# Tuning a minibinder against a DUF6036 domain-containing protein

The target is a DUF6036 domain-containing protein from Pseudomonadota.

Target sequence: MNRGQLQHVILEVGRRFDLETFYIIGSAAIFAAVSDLAPGELTATRDVDVIPLNDDPTLIDRIDFVLGEASDFDDEYGYYVQGASSRTPSYAPRSWQRRCIPVRVETYIGLCMEPHDLALSKLGAGREKDLDFVRAAFDLAVIDRDELLGRVADIDCPQDMRDRIEERIRALAK

Starting binder sequence: MPKLTPEEVEALMATFRASKRRLYDILARLEAEGPPELEERARQALLEFRRVGDEFFAEIERAQQ

Here is the predicted structure of the unmutated complex.
Amino acid sequence: MNRGQLQHVILEVGRRFDLETFYIIGSAAIFAAVSDLAPGELTATRDVDVIPLNDDPTLIDRIDFVLGEASDFDDEYGYYVQGASSRTPSYAPRSWQRRCIPVRVETYIGLCMEPHDLALSKLGAGREKDLDFVRAAFDLAVIDRDELLGRVADIDCPQDMRDRIEERIRALAK
Amino acid sequence: MPKLTPEEVEALMATFRASKRRLYDILARLEAEGPPELEERARQALLEFRRVGDEFFAEIERAQQ
């Protein structure tokens, strides 16, 4: 995945579903902040997670059907869109929506999850590929240790999970 | 053709979401080095997903007119 493919998804979602503005979360959101020359850990994703501002579950189902995995779109381009609800970004700090980076394509705007909020979501999930992503984001200096640590208190999860996230931050920032 | 009842629309929605779940579960297993027979099951799940989705979204569009 690259920035041009993210922009193509913004155009297609906006046109096909008549959506002026929507959130973009997950790994593909990073292309609002990094160049197309980013390392493979940041570019490995095939999906773009989209949250419509209208939390209509039928619209989410339609996005999946038309642009999703195994759709004609996926067959043609090799990447796809996944519809998601506003509750989908696990471990996202409060107010992540206000920090989103706008990416405009024609009249359509993808509100891309800010790299620190995205990294915290992955640190909470904690899969090896998620930690590889965060490590690569540190290497590119698109995230900062102290900024991540400062947002942990804003994550709505049990304290033992916040402690685990802090441990992961300190381990990867080295 | 007569407009479907809300209960019939809910049944179509549930059928569509079940077909989506079945397809995605098979695709995830194929990505994790599933056996070759999963490829035919994925093809059949994809055909069913497309058939059910076409029916469901056609009915949603009719309901909006």
């Amino acid at each position: 995945m690259n920035r041009g493919q993210l922009q193509h998804v913004i155009l297609e979602v906006g046109r096909r579903f008549d959506l002026e503005t929507f959130y973009i979360i997950g790994s593909a959101a990073i292309f609002a902040a990094v160049s197309d020359l980013a390392p493979g850990e940041l570019t490995a994703t095939r999906d773009v997670d989209v949250i419509p501002l209208n939390d209509d579950p039928t619209l989410i189902d339609r996005i999946d059907f038309v642009l999703g995995e195994a759709s004609d779109f996926d067959d043609e381009y090799g990447y796809y869109v996944q519809g998601a609800s506003s509750r989908t970004p696990s471990y996202a700090p409060r107010s992540w929506q206000r920090r989103c980076i706008p990416v405009r394509v024609e009249t359509y705007i993808g509100l891309c999850m800010e790299p620190h909020d995205l990294a915290l979501s992955k640190l909470g999930a904690g899969r090896e590929k998620d930690l590889d992503f965060v490590r690569a984001a540190f290497d590119l200096a698109v995230i900062d240790r102290d900024e991540l640590l400062g947002r942990v208190a804003d994550i709505d999860c049990p304290q033992d999970m916040r402690d685990r996230i802090e441990e992961r931050i300190r381990a990867l920032a080295k | 053709m007569p407009k479907l009842t809300p209960e019939e629309v809910e049944a179509l929605m549930a059928t569509f979401r079940a077909s989506k779940r079945r397809l995605y579960d098979i695709l995830a297993r194929l990505e994790a080095e599933g056996p070759p027979e999963l490829e035919e099951r994925a093809r059949q799940a994809l055909l069913e997903f497309r058939r059910v989705g076409d029916e469901f979204f056609a009915e949603i569009e009719r309901a909006q007119q």

Every structure and every change in binding described here is a computational prediction rather than a measurement.

## Helix 1 and the target's Asp61, Asp64 and Ala70

The first mutant changes binder Met13 to Phe and Lys20 to His, and is predicted to weaken binding greatly relative to the starting design, our initial baseline. In that design, Met13 only grazes target Thr58, while Lys20 forms salt bridges with target Asp61 and Asp64. Histidine is shorter than lysine and mostly uncharged, so it is probably a poor partner for two carboxylates. However, the mutant cannot be placed reliably on the target, and the effects of its two mutations cannot be separated.

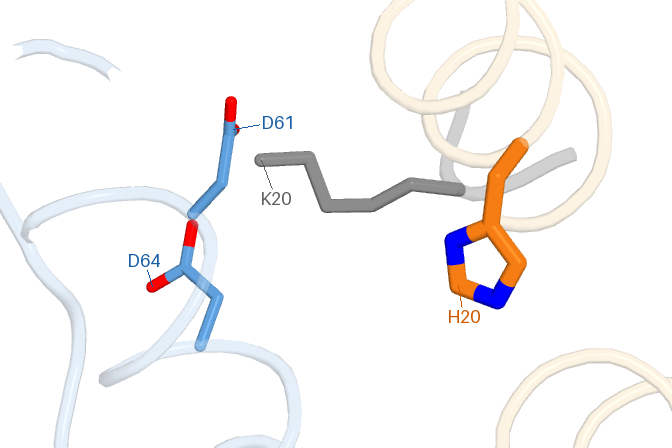
Binder Lys20 to His, laid onto the baseline pose near target Asp61 and Asp64, with the old side chain gray, the new one orange and target residues blue. Here and below, any dashes link polar atoms that lie close in one sampled model; a bond that most other predictions lack is treated as absent in the text.

Changing binder Leu23 to Asp also brings a large predicted weakening of binding. The leucine makes only glancing contact with target Ala70, and the mutant has no dependable bound pose. So small a contact hardly explains the result, though a charge in place of a hydrophobic side chain may disturb the binder's own packing.

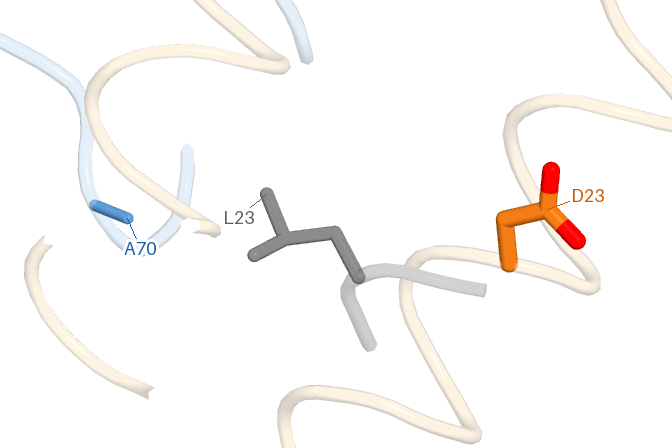
Binder Leu23 to Asp, laid onto the baseline pose, with target Ala70.

With binder Arg17 to Thr, binding is predicted to weaken sharply. Arg17 lies against target Asp61 and forms a salt bridge with it, whereas the mutant's placement is uncertain. Threonine has neither the reach nor the charge to replace that interaction, and its branching near the backbone is also less favorable in a helix.

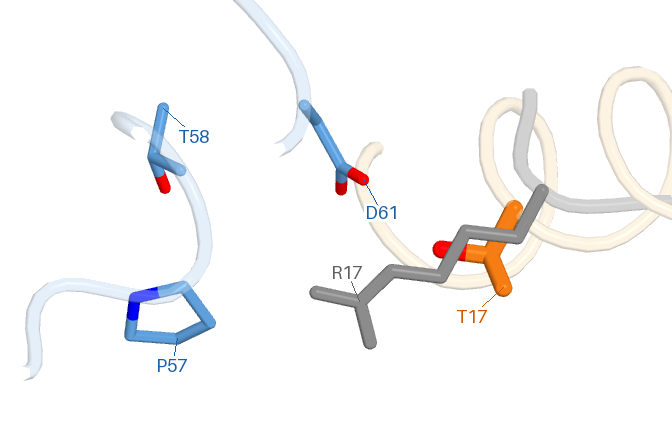
Binder Arg17 to Thr, with target Pro57, Thr58 and Asp61.

## The target helix from Thr58 to Phe65

Binder Phe57 to Tyr, on helix 2, is predicted to weaken binding severely. Phe57 nestles against target Asp61, Arg62 and Phe65, and adding a single hydroxyl leaves no convincing pose. A plausible reading is that this snug site has no room for the hydroxyl, or buries it without a hydrogen-bond partner.

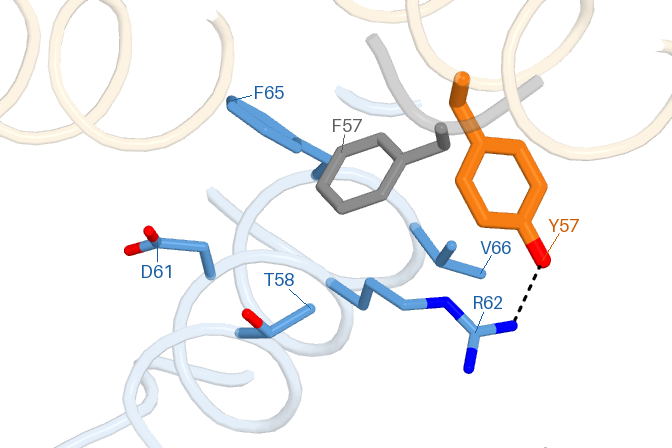
Binder Phe57 to Tyr, with target Thr58, Asp61, Arg62, Phe65 and Val66.

One turn along helix 2, binder Ile60 to Leu is predicted to strengthen binding. Both side chains rest against target Thr58, so the contacts alone do not explain the gain. Leucine branches farther from the backbone, which may suit both the helix and the shape of this site. This mutant becomes the baseline.

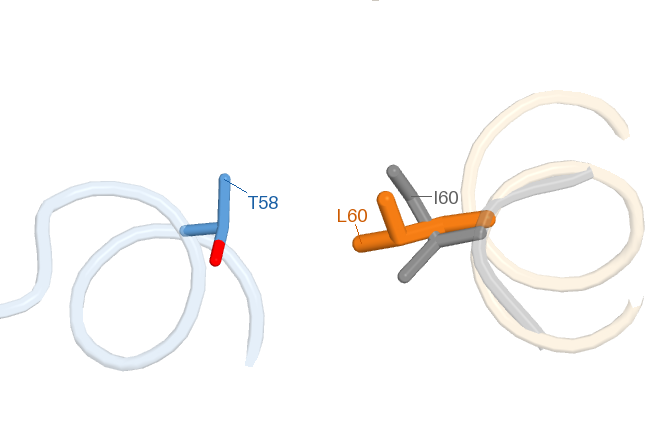
Binder Ile60 to Leu, with target Thr58.

Back on helix 1, binder Lys20 to Arg is predicted to weaken binding greatly. Lysine bridges target Asp61 and Asp64 and lies against the latter, but with arginine no trustworthy complex emerges. Since the positive charge is preserved, the site appears to depend on shape too. Lysine's small charged tip may fit between the aspartates in a way that arginine's broad, flat group cannot.

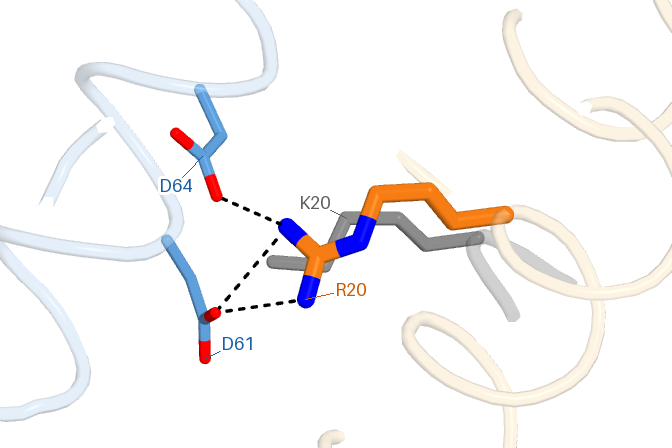
Binder Lys20 to Arg, with target Asp61 and Asp64.

The next mutant pairs Phe49 to Tyr with Glu61 to Asp on binder helix 2, and predicted binding strengthens. Tyr49 keeps the contact that phenylalanine makes with target Phe65. Binder Glu61 has no stable partner, whereas the new binder Asp61 (distinct from the target's Asp61) forms a salt bridge with target Arg62. That bridge is an attractive explanation, but either mutation could contribute. Both enter the baseline.

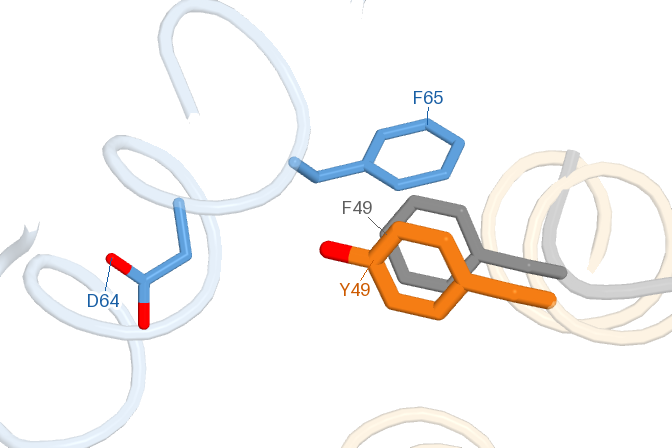
Binder Phe49 to Tyr, with target Asp64 and Phe65.

## The target loop from Gly68 to Ser71

On helix 1, binder Glu31 to Arg is predicted to strengthen binding. The glutamate makes no lasting contact with the target, while arginine reaches target Glu69 and forms a salt bridge. Reversing the charge probably helps by offering this acidic loop a long, positive partner. Arg31 is carried forward.

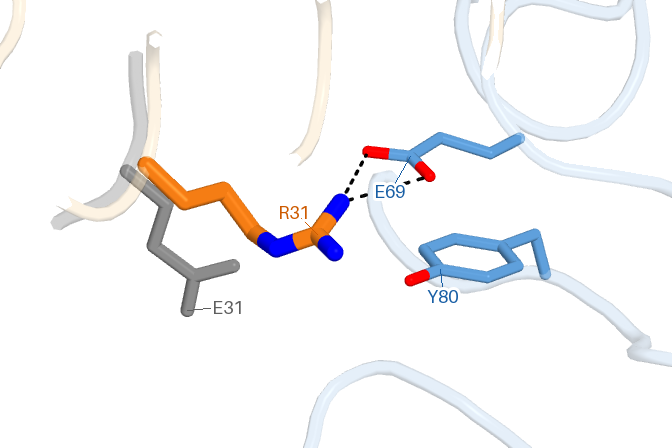
Binder Glu31 to Arg, with target Glu69 and Tyr80.

Mutating binder Tyr24 to Asp weakens predicted binding by a wide margin. In the current baseline, this helix 1 tyrosine just brushes target Asp64, Gly68 and Glu69. Aspartate puts a negative charge close to Glu69, and the salt bridge between binder Lys20 and target Asp61 disappears as well. Repulsion is the likely cause, suggesting that even a lightly engaged position must respect the charges around it.

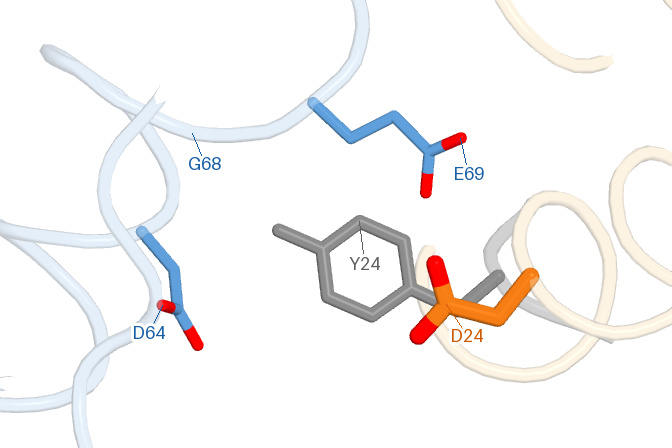
Binder Tyr24 to Asp, with target Asp64, Gly68 and Glu69.

Four mutations arrive together on binder helix 2: Leu46 to Asn, Leu47 to Ala, Val52 to Ile and Asp54 to Asn. The set is predicted to strengthen binding. Position 46 trades nonpolar contact with target Ala70 for a hydrogen bond to that residue's backbone. Positions 47 and 52 have no persistent target contact before or after, and position 54 still only skims target Phe65.

Binder Arg50, though not mutated, changes partners. It gives up a hydrogen bond to the target's Ala70 backbone and a salt bridge with target Asp72. Instead it hydrogen-bonds to the backbone of target Phe65 and lies against Phe65 and Ser71. The gain may come from this rearrangement, but no single mutation can be credited. All four join the baseline.

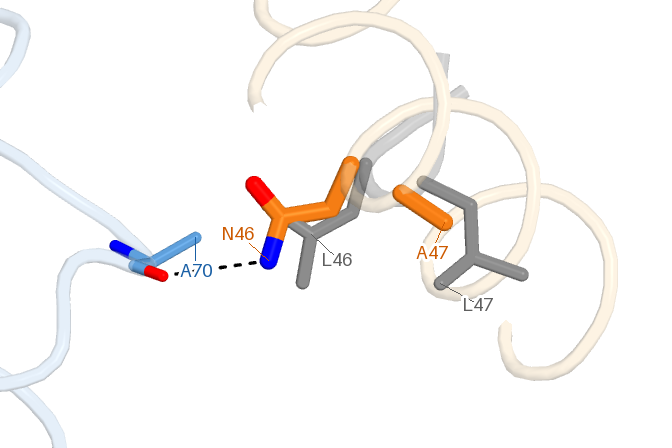
Binder Leu46 to Asn and Leu47 to Ala, with target Ala70.

## Along the face of helix 2

Binder Phe57 to Glu is predicted to weaken binding. Glutamate still touches target Phe65 and gains a salt bridge with target Arg62, but the ring's packing against target Asp61 and Arg62 is gone. Binder Asp61 also loses its own bridge to Arg62, and binder Leu60 leaves target Thr58. New contacts from binder Arg17, Tyr49 and Phe56 apparently do not compensate. A new salt bridge may add little when it merely displaces an existing one.

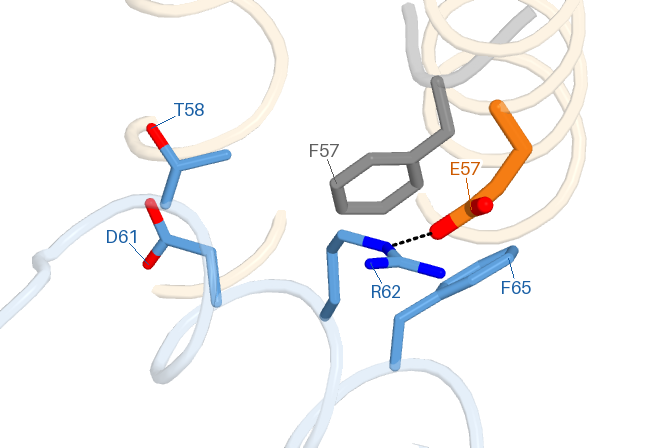
Binder Phe57 to Glu, with target Thr58, Asp61, Arg62 and Phe65.

When binder Asn46 to Phe is combined with Leu60 to Val, predicted binding weakens steeply. Phe46 sits against target Ala70 and Ser71, but its ring cannot supply asparagine's hydrogen bond, and binder Arg50 loses its hold on target Phe65 and Ser71. Val60 still meets target Thr58. The disrupted loop contacts, the smaller side chain at 60, or both could be responsible.

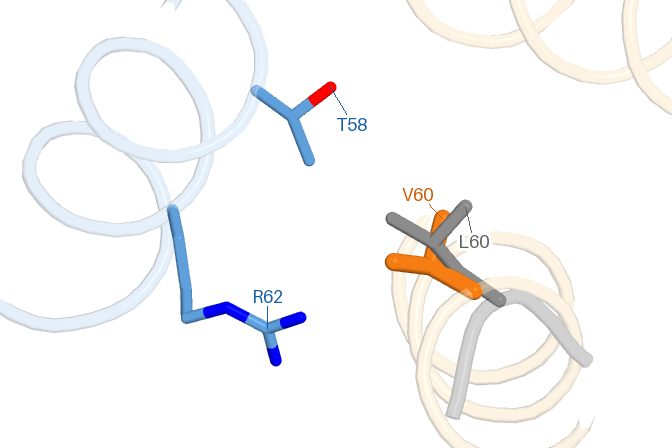
Binder Leu60 to Val, with target Thr58 and Arg62.

Binder Asp61 to Asn leaves predicted binding essentially unchanged. The salt bridge with target Arg62 becomes a hydrogen bond, and binder Leu60 slips off target Thr58. A short polar partner for Arg62 therefore seems sufficient, even without a charge. The baseline keeps its aspartate.

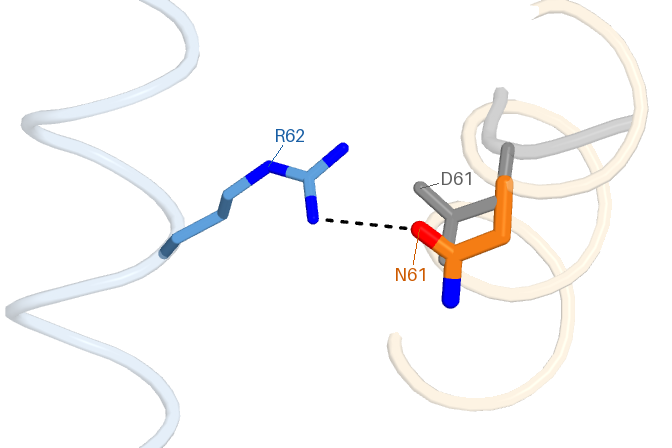
Binder Asp61 to Asn, with target Arg62.

Together, binder Tyr49 to Ile and Leu60 to Ser are predicted to weaken binding drastically. In the baseline these residues cover target Phe65 and Thr58 respectively, and the mutant has no reliable pose to compare. Shrinking both probably removes too much packing surface, although the share due to each is unknown.

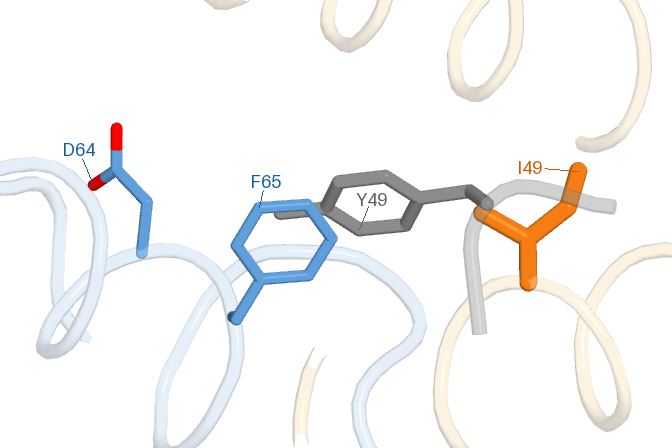
Binder Tyr49 to Ile, with target Asp64 and Phe65.

## Around target Glu69, Phe65 and Thr58

Changing binder Arg31 to Met is predicted to weaken binding. The salt bridge with target Glu69 vanishes, and methionine finds no steady contact in its place. Because methionine is long but neutral, this suggests that arginine's earlier benefit involves its positive charge and goes beyond simply removing a glutamate.

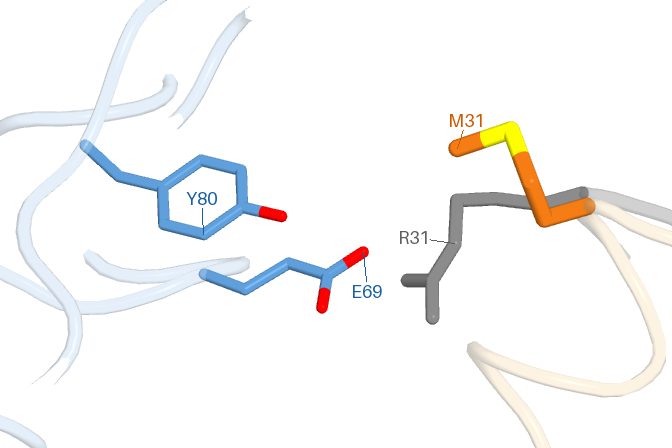
Binder Arg31 to Met, with target Glu69 and Tyr80.

Another mutant combines binder Tyr24 to Asn, Asn46 to Leu, Arg50 to Ile and Asn54 to Gln, and binding is predicted to weaken greatly. Asn24 only grazes target Glu69, while Gln54 gains closer contact with target Phe65. Leu46 rests on target Ala70 without the hydrogen bond, and Ile50 scarcely reaches Phe65, giving up arginine's backbone hydrogen bond and close packing. Losing the bonds to the target backbone is a reasonable explanation, though none of these mutations is tested alone.

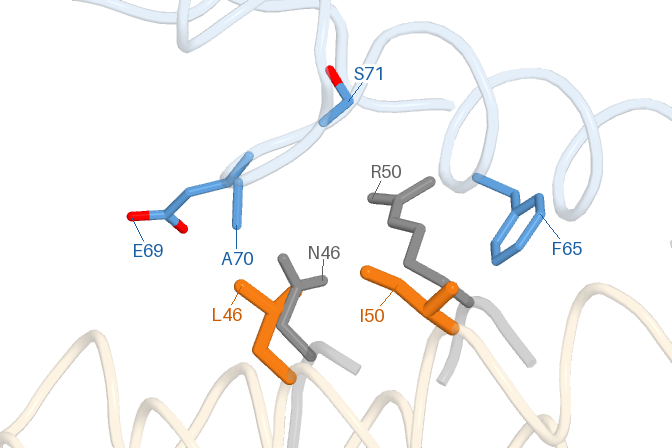
Binder Arg50 to Ile and Asn46 to Leu, with target Phe65, Glu69, Ala70 and Ser71.

Binder Met13 to Tyr with Tyr49 to Met makes no appreciable difference to predicted binding. Where Met13 lightly touches target Thr58, Tyr13 lies against target Thr58 and Asp61 and hydrogen-bonds to the latter. Met49 preserves the contact with target Phe65. Both mutations may be neutral, or a gain at one may offset a loss at the other. Neither is carried forward.

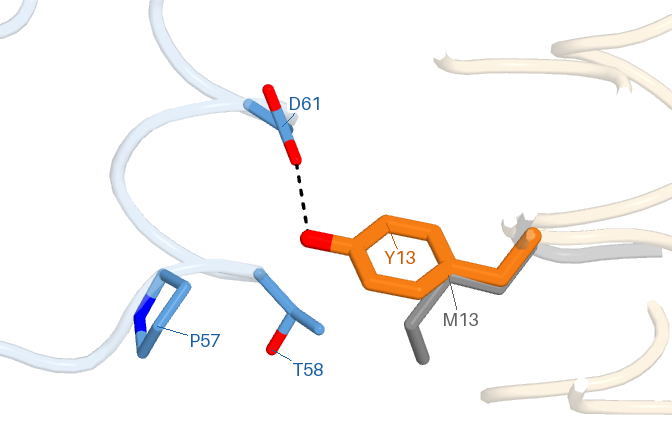
Binder Met13 to Tyr, with target Pro57, Thr58 and Asp61.

Pairing binder Arg31 to His with Leu60 to Gln is predicted to weaken binding. Histidine offers target Glu69 a hydrogen bond in place of the salt bridge, and glutamine keeps the contact with target Thr58 using a more polar side chain. Either the reduced charge attraction or the less hydrophobic packing could account for the decline, and the baseline stands.

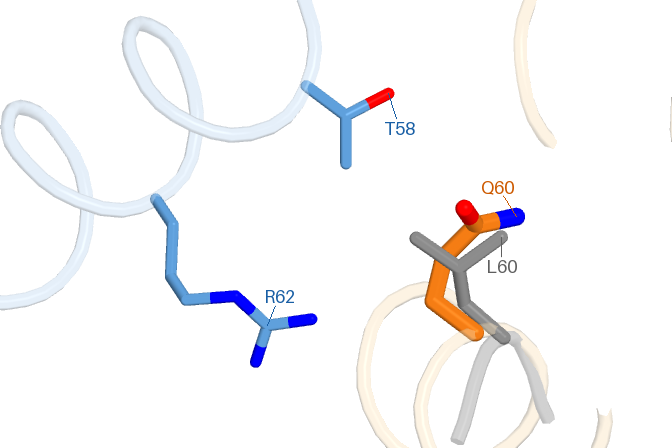
Binder Leu60 to Gln, with target Thr58 and Arg62.

## The interface as a whole

The best design carries Glu31 to Arg, Leu46 to Asn, Leu47 to Ala, Phe49 to Tyr, Val52 to Ile, Asp54 to Asn, Ile60 to Leu and Glu61 to Asp. It is predicted to bind far more strongly than the starting design, and its interface is modelled with confidence.

Final binder sequence: MPKLTPEEVEALMATFRASKRRLYDILARLRAEGPPELEERARQANAEYRRIGNEFFAELDRAQQ

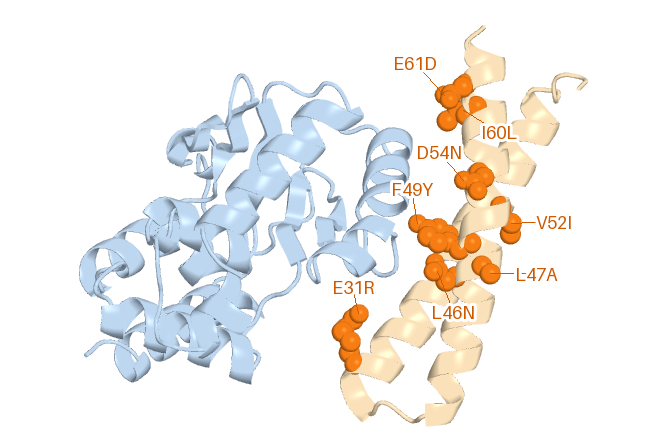
The final complex, with the target pale blue, the binder pale orange and side chains that differ from the start shown as orange spheres.

On binder helix 1, the predictions favor positive side chains facing the target's acids: Arg17 for Asp61, Lys20 for Asp61 and Asp64, and Arg31 for Glu69. Binder Phe16 and Leu27 add packing along this face, though neither is varied here.

On helix 2, they favor packing along the target helix, with binder Phe57 against target Asp61, Arg62 and Phe65, binder Leu60 against target Thr58, and a large side chain such as Tyr49 against target Phe65. Polar contacts flank this patch. Binder Asn46 and Arg50 hydrogen-bond to the target backbone at Ala70 and Phe65, and either Asp or Asn at binder position 61 partners target Arg62. The preferences at 46, 49 and 50 are less certain because they rest on combined mutations.

The predictions argue against aspartate at binder positions 23 and 24, a short neutral residue at 17, a hydroxyl or a charge at 57, and loss of the positive charge at 31. They also disfavor combinations that replace the side chains hydrogen-bonding to the target backbone with nonpolar ones. Even close chemical relatives call for caution, since the modelled interface strongly prefers lysine to arginine at 20 and phenylalanine to tyrosine at 57.